User: How does a nanobody grip a helical surface made largely of oily and aromatic side chains, which offer few hydrogen bonds? The target is a bacterial DUF3291 domain-containing protein.

Target: MPVVSVTRLRLRSAWFLPAFLFHAIRSQLQSKRAAGNISTQVLNDANLAFWTLTVWRDKDAMRAYMISGAHKTAMPKLMAWCDEAAMADWTQDHPAPPSWADAHKRLIAEGRRSKVRQPSRRQLDFVIPPPRA

Starting nanobody: QVQLQESGGGLVQPGGSLRLSCAASGSTFIILFAGWYRQVPGKERELVATIFFNGSTLFADSARGRFTISRGNAKNTVYLQMNNLKPEDTAVYYCWSIVVGEKIFETWGQGTQVTVSS

Modelled complex:
């Protein structure tokens, strides 16, 4: 069954933008080229927040992407650069990506926080603003 | 290999304007993201402006309303228009970009001096 993954990352400072964007585009290309990727969408949100929405043929395809390549290399850096990081994944019976609003609802209801090194108040309280899309 | 060429810096009086240019040279490079940082001696480099591939922009508070950032579609060039310059804007301005050719590169220019003084 298709698997959807949503991730929201917020940079704690604009200082990290060039390095973050370098990693983000490499991870985006990795996901689009990865076996079992159905779609990859990104959103540049307000307040240095960035969303990624991917759809995979199955959970094994998603896991293979997450533990390898540019995505794996960037994770320790993202935990240092970001003060908010949350993700959710779920199965659905069709391959179409959900809307950003529906992905946000899933993230609130079912998501989990990543361990960022310097969490914001919203991160500590698990408060996720809606995407500006 | 990708190289960034910065130009347009110099000496200007308070209230004046400068236009900085940053051009990617080389074969068939595409600029995905670009922007400007500035550095005053003895201080950390700070963000000035960023332009994204979709044309949206991000500005530091000190630059918002006075500076604009744009790109040329036919040329691999990004511009920073700086208006109503103040002595506090005096710094070395560094262009940065993320470019695509056979691979993806993050690259920085060598810096251009902007001096605002009476």
């Amino acid at each position: 069954m298709p698997v959807v993954s949503v991730t929201r990352l917020r940079l704690r400072s604009a200082w990290f933008l060039p390095a973050f964007l370098f990693h983000a585009i490499r991870s985006q290309l990795q996901s689009k080229r990865a076996a079992g990727n159905i779609s990859t969408q990104v959103l540049n949100d307000a307040n240095l927040a960035f969303w990624t929405l991917t759809v995979w043929r199955d959970k094994d395809a998603m896991r293979a992407y997450m533990i390898s390549g540019a995505h794996k290399t960037a994770m320790p850096k993202l935990m240092a650069w970001c003060d908010e990081a949350a993700m959710a994944d779920w199965t659905q019976d069709h391959p179409a990506p959900p809307s950003w609003a529906d992905a946000h609802k899933r993230l609130i209801a079912e998501g989990r926080r990543s361990k960022v090194r310097q969490p914001s108040r919203r991160q500590l309280d698990f408060v996720i603003p809606p995407p500006r899309a | 290999q990708v190289q960034l060429q910065e130009s347009g810096g110099g000496l200007v009086q308070p209230g004046g304007s400068l236009r900085l240019s940053c051009a990617a040279s080389g074969s068939t490079f595409i600029i995905l993201f670009a922007g400007w940082y500035r550095q005053v001696p003895g201080k950390e480099r700070e963000l000035v402006a960023t332009i994204f591939f979709n044309g949206s922009t991000l500005f530091a508070d000190s630059a918002r309303g006075r500076f604009t950032i744009s790109r040329g579609n036919a040329k691999n060039t990004v511009y920073l228009q700086m208006n109503n310059l103040k002595p506090e804007d005096t710094a070395v301005y560094y262009c940065w970009s993320i470019v695509v050719g056979e691979k993806i590169f993050e690259t920085w220019g060598q810096g251009t001096q902007v001096t605002v003084s009476s």

Expert: Such surfaces generally call for matching shapes that exclude water. Here the site is mostly helical, from target A14 to L29, with target N44, L48 and F50 alongside. The structures, and every gain, loss or tie described here, are computational estimates, not measurements. Numbering is sequential along each chain, not by an antibody scheme.

User: Each trial changes the binder in the best design so far. What does I98W/I104E in CDR3 do?

Expert: Predicted binding is much weaker. I98 lay against target L21 and F22, and I104 against F22 and I25; the variant has no reliable pose. Bulk or charge on this oily patch could be responsible.

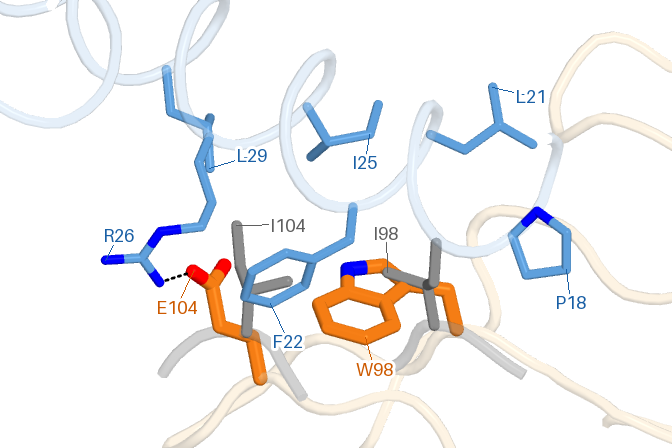
I98W/I104E near target L21, F22 and I25, with old side chains gray, new ones orange and target residues blue. Dashes in these pictures mark polar contacts in a single prediction; the description keeps to bonds found in a majority of the models.

User: And I98F alone?

Expert: It is predicted to diminish binding sharply, with no convincing placement. The space beside target L21 and F22 probably cannot hold a ring.

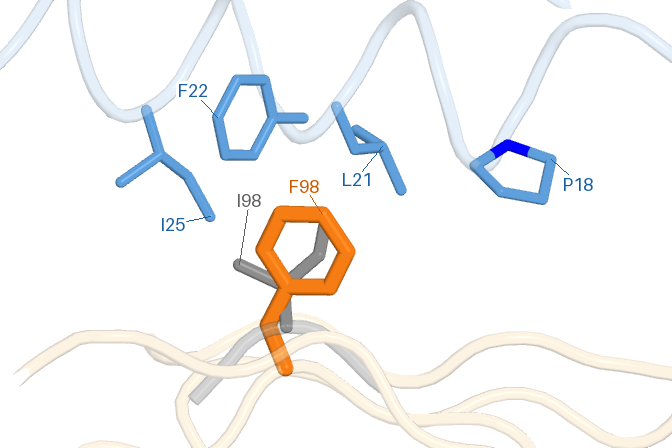
I98F beside target L21 and F22.

User: What about L32F/F52N?

Expert: This is expected to hurt greatly. In CDR1, L32 touched target I25; in CDR2, F52 reached target L21, N44 and F50. The new pose is uncertain, and either change could be the cause.

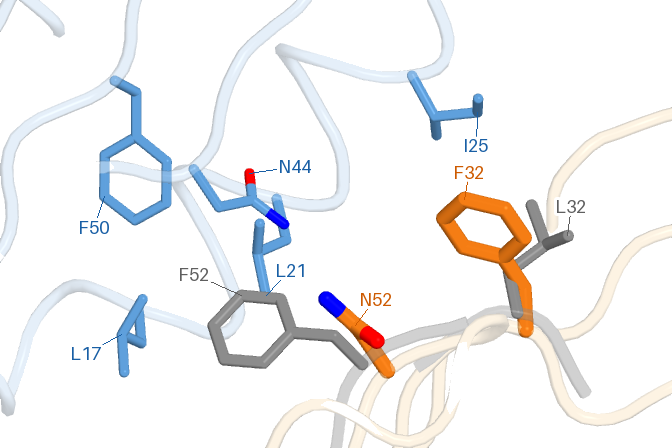
L32F/F52N overlaid on the earlier pose, near target L21, I25 and F50.

User: How does I104R fare?

Expert: Predicted binding is weaker, and the pose is unreliable. Arginine puts a charge where isoleucine met target F22 and I25, near the likewise positive R26, a plausible mismatch.

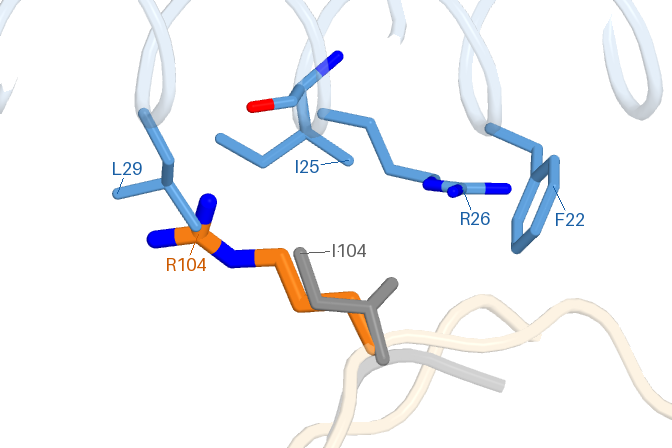
I104R overlaid on the earlier pose, near target F22, I25 and R26.

User: F33I, in CDR1?

Expert: Predicted binding is about the same. Isoleucine covers target L21 and I25 as phenylalanine did, so the ring seems dispensable. Binder I98 also reaches I25, but the starting design stays.

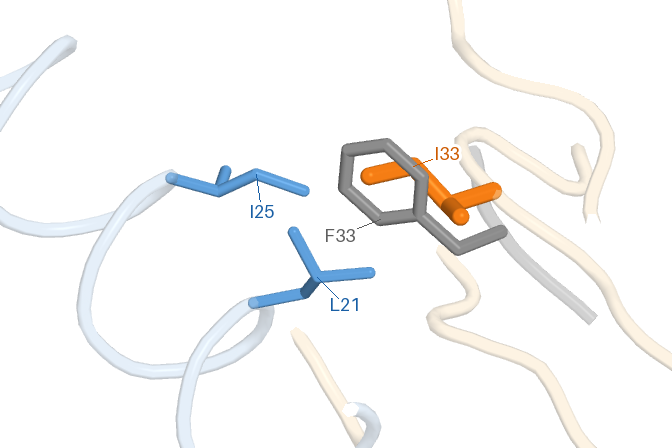
F33I beside target L21 and I25.

User: What happens with E106L in CDR3?

Expert: It is predicted to boost binding and is carried forward. Leucine meets target P18 and F22 as glutamate did, probably without the cost of drawing a charge out of water. Binder L47 gains target L17, while Y37 loses its hydrogen bond to the target A14 backbone and W108 leaves target P18.

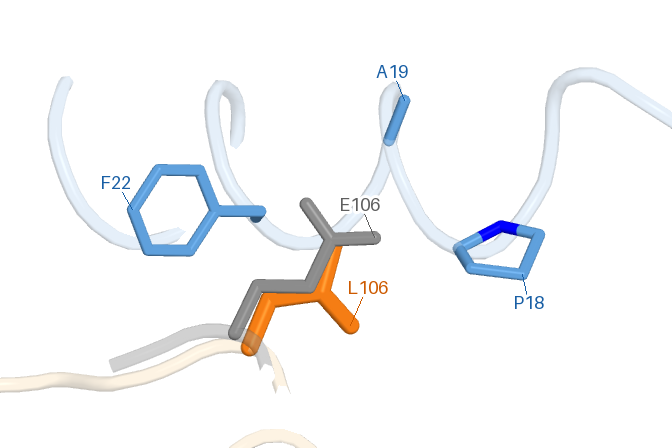
E106L beside target P18, A19 and F22.

User: T50E/L106F?

Expert: Predicted binding is far weaker, with no trustworthy pose. Binder T50 rested on target L17, and L106 on P18 and F22. A buried charge or an oversized ring might explain it.

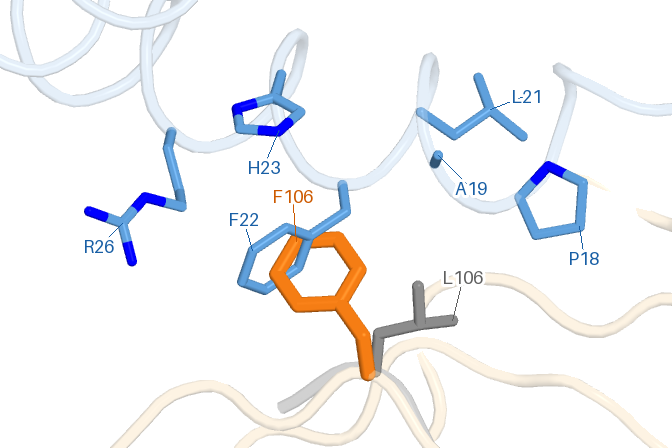
L106F overlaid on the earlier pose, near target P18 and F22.

User: And I98V/V100L, both in CDR3?

Expert: The pair is expected to help, and becomes the best design so far. The shorter V98 keeps target F22 but gives up L21, and binder W108 regains target P18. Position 100 has no persistent contact before or after. Valine may fit a tight space better, though neither change is isolated.

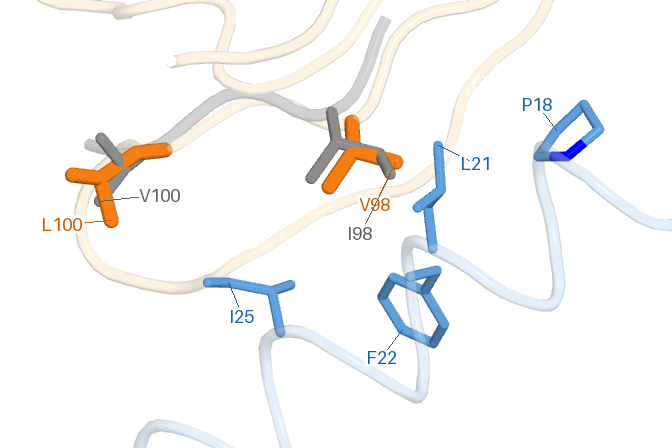
I98V/V100L, with target L21 and F22.

User: What about L58M/L106F?

Expert: Together they are predicted to diminish binding greatly. In CDR2, L58 brushed target L17 and L48; methionine also grazes D45 and F50. F106 keeps target P18 and F22 but loses A19, which leucine had come to touch. Both trials containing F106 suggest a poor fit, without isolating it.

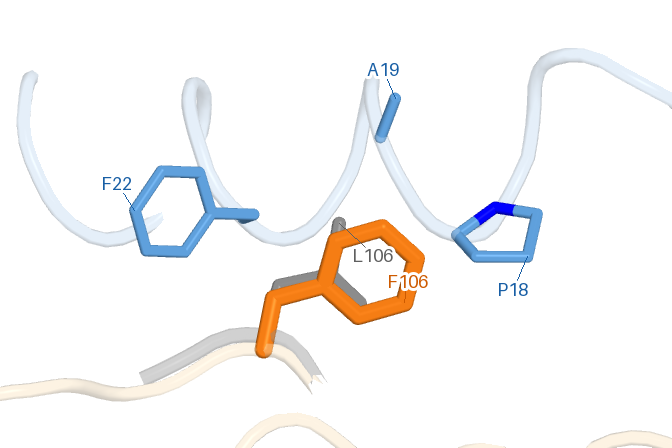
L106F beside target P18, A19 and F22.

User: F53I/I104V?

Expert: Predicted binding is essentially unchanged, so neither is kept. Position 53 in CDR2 goes from no lasting contact to skimming target I25. Position 104, which by now reaches target F22, I25 and R26, loses I25 as valine. Binder L32 picks up I25, perhaps compensating.

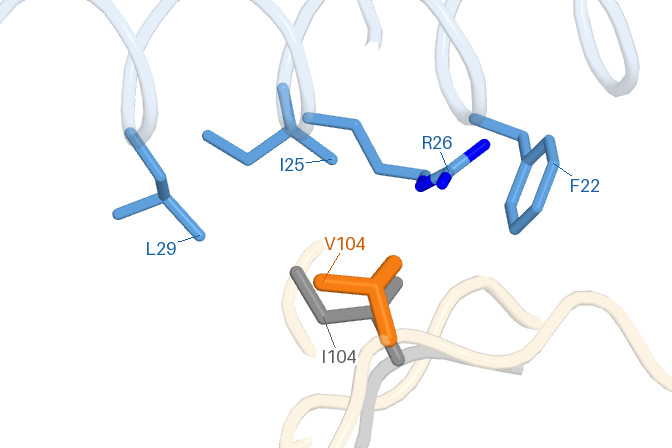
I104V near target F22, I25 and R26.

User: How about S56I/I104F?

Expert: This is expected to hurt. Position 56 in CDR2 only brushes target N44 either way. F104 keeps target F22, I25 and R26 and adds L29, so wider contact alone does not explain the result.

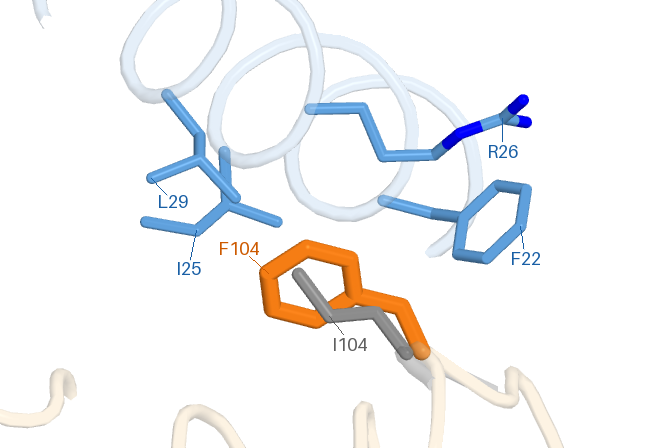
I104F near target F22, I25, R26 and L29.

User: What does V98T do?

Expert: Predicted binding is much weaker. Threonine is similar in shape and still touches target F22, but swaps a methyl for a hydroxyl. Burying that polar group without a partner is the likely cost.

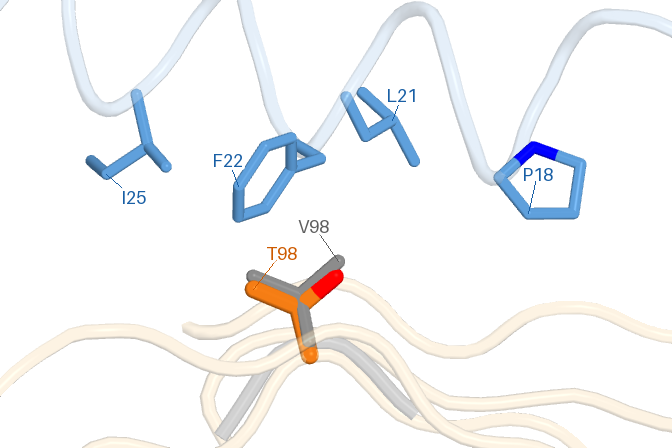
V98T beside target L21 and F22.

User: And L58Q/L106G?

Expert: They are predicted to diminish binding heavily. Q58 trades light contact with target L17 and L48 for a hydrogen bond to the target D45 backbone. G106 gives up target P18 and A19 and only grazes F22. Losing leucine's cover probably outweighs the new bond.

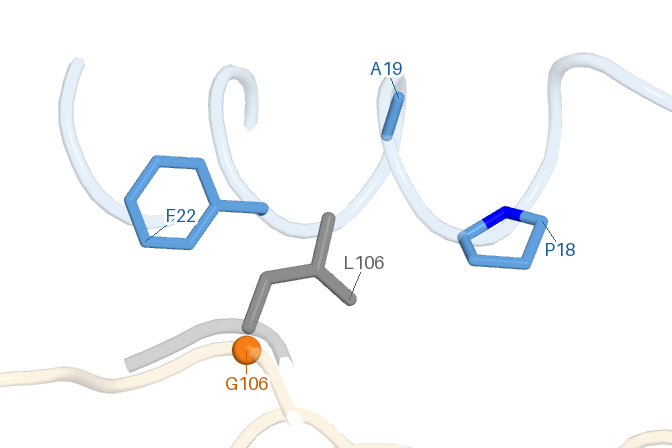
L106G near target P18, A19 and F22.

User: W96F/I104L, in CDR3?

Expert: Expect this to hurt considerably. F96 still meets target P18, L104 still meets target F22, I25 and R26, and binder L32 gains I25. The contacts do not account for the drop.

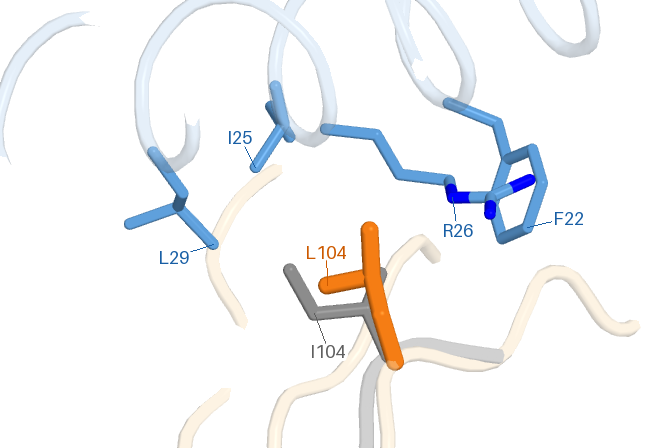
I104L near target F22, I25 and R26.

User: What about T50S/F52S in CDR2?

Expert: Predicted binding is far weaker, and no dependable pose emerges. The serines strip away nonpolar surface that lay against target L17, L21 and F50, which plausibly loosens this side of the interface.

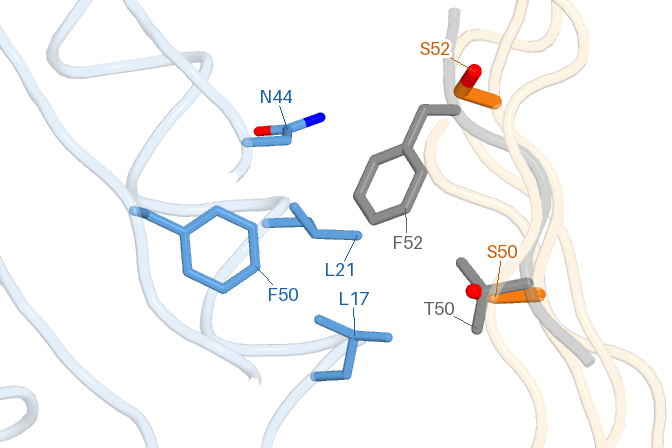
T50S/F52S overlaid on the earlier pose, near target L17, L21 and F50.

User: F33H/S56G?

Expert: Predicted binding is stronger, and both changes are kept. H33 retains target L21 but releases I25, which binder L32 takes up. G56 drops serine's faint contact with target N44. The smaller ring or glycine's flexibility may let the loops settle, but the credit cannot be divided.

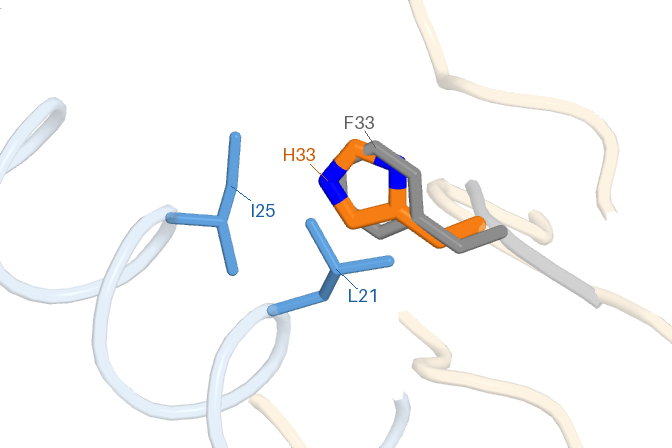
F33H beside target L21 and I25.

User: And H33V/F105L?

Expert: This pair is predicted to diminish binding. V33 adds target I25 to L21, while position 105 in CDR3 only skims target F22 either way. Binder L47 gains target L17 and V98 gains target I25, so the contacts leave the decline unexplained.

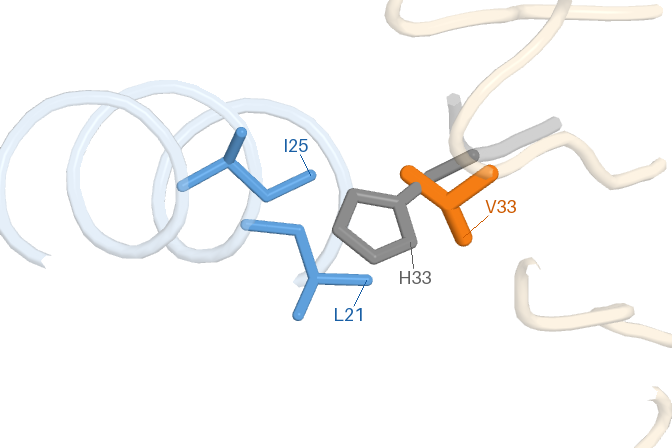
H33V beside target L21 and I25.

User: How does L32I/F52V fare?

Expert: It is expected to hurt. I32 keeps target I25, but V52 holds only target L21, losing N44 and F50. Binder Y37 loses the hydrogen bond it had regained to target A14, and W96 leaves target L21. Valine may be too short to bridge helix and strands, though I32 could contribute.

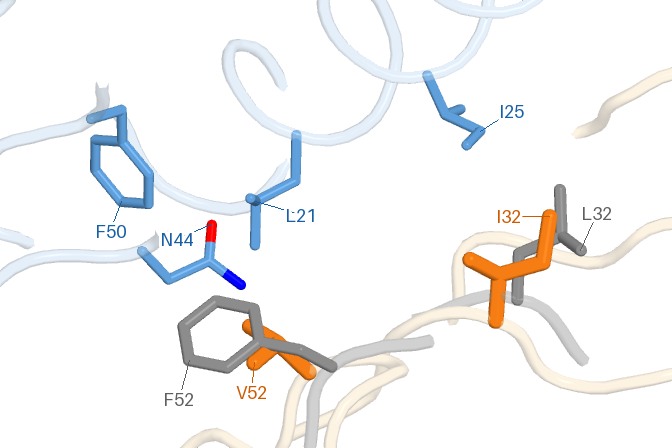
L32I/F52V near target L21, I25, N44 and F50.

User: Which design is best overall?

Expert: The one carrying F33H/S56G/I98V/V100L/E106L. Its predicted binding is far stronger than the starting design's, and its interface is confidently modelled.

Final nanobody: QVQLQESGGGLVQPGGSLRLSCAASGSTFIILHAGWYRQVPGKERELVATIFFNGGTLFADSARGRFTISRGNAKNTVYLQMNNLKPEDTAVYYCWSVVLGEKIFLTWGQGTQVTVSS

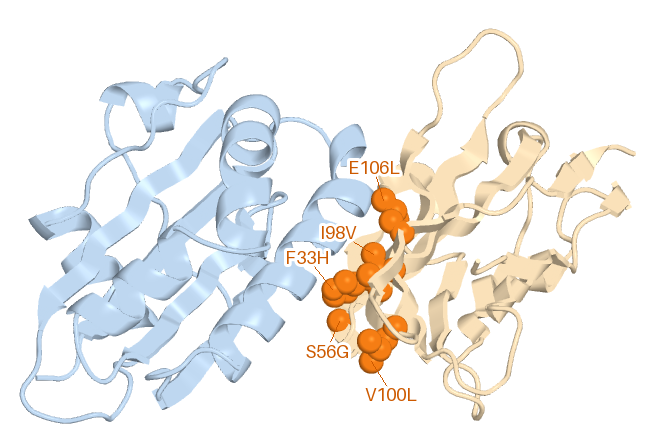
The final complex, with the target pale blue, the binder pale orange and side chains that differ from the start as orange spheres.

User: So what does this target want from a binder?

Expert: The predictions favor closely fitted, nonpolar side chains around target F22: valine or isoleucine at binder 98, isoleucine at 104 with valine apparently tolerated, and leucine at 106, which also covers target P18 and A19.

They favor keeping binder F52 across target L21, N44 and F50, T50 on target L17, and W96 on target P18 and L21, though these were only varied in pairs. Binder L32 covers target I25, and position 33 accepts phenylalanine, isoleucine or, alongside G56, histidine against target L21. In the framework, Y37 hydrogen-bonds to the target A14 backbone, while R45, L47 and W108 meet target W15, A14 and P18 respectively.

They disfavor rings or a hydroxyl at binder 98 and charge at 104 or 106. Less certainly, they argue against phenylalanine at 104 or 106, glycine at 106 and small side chains at 52.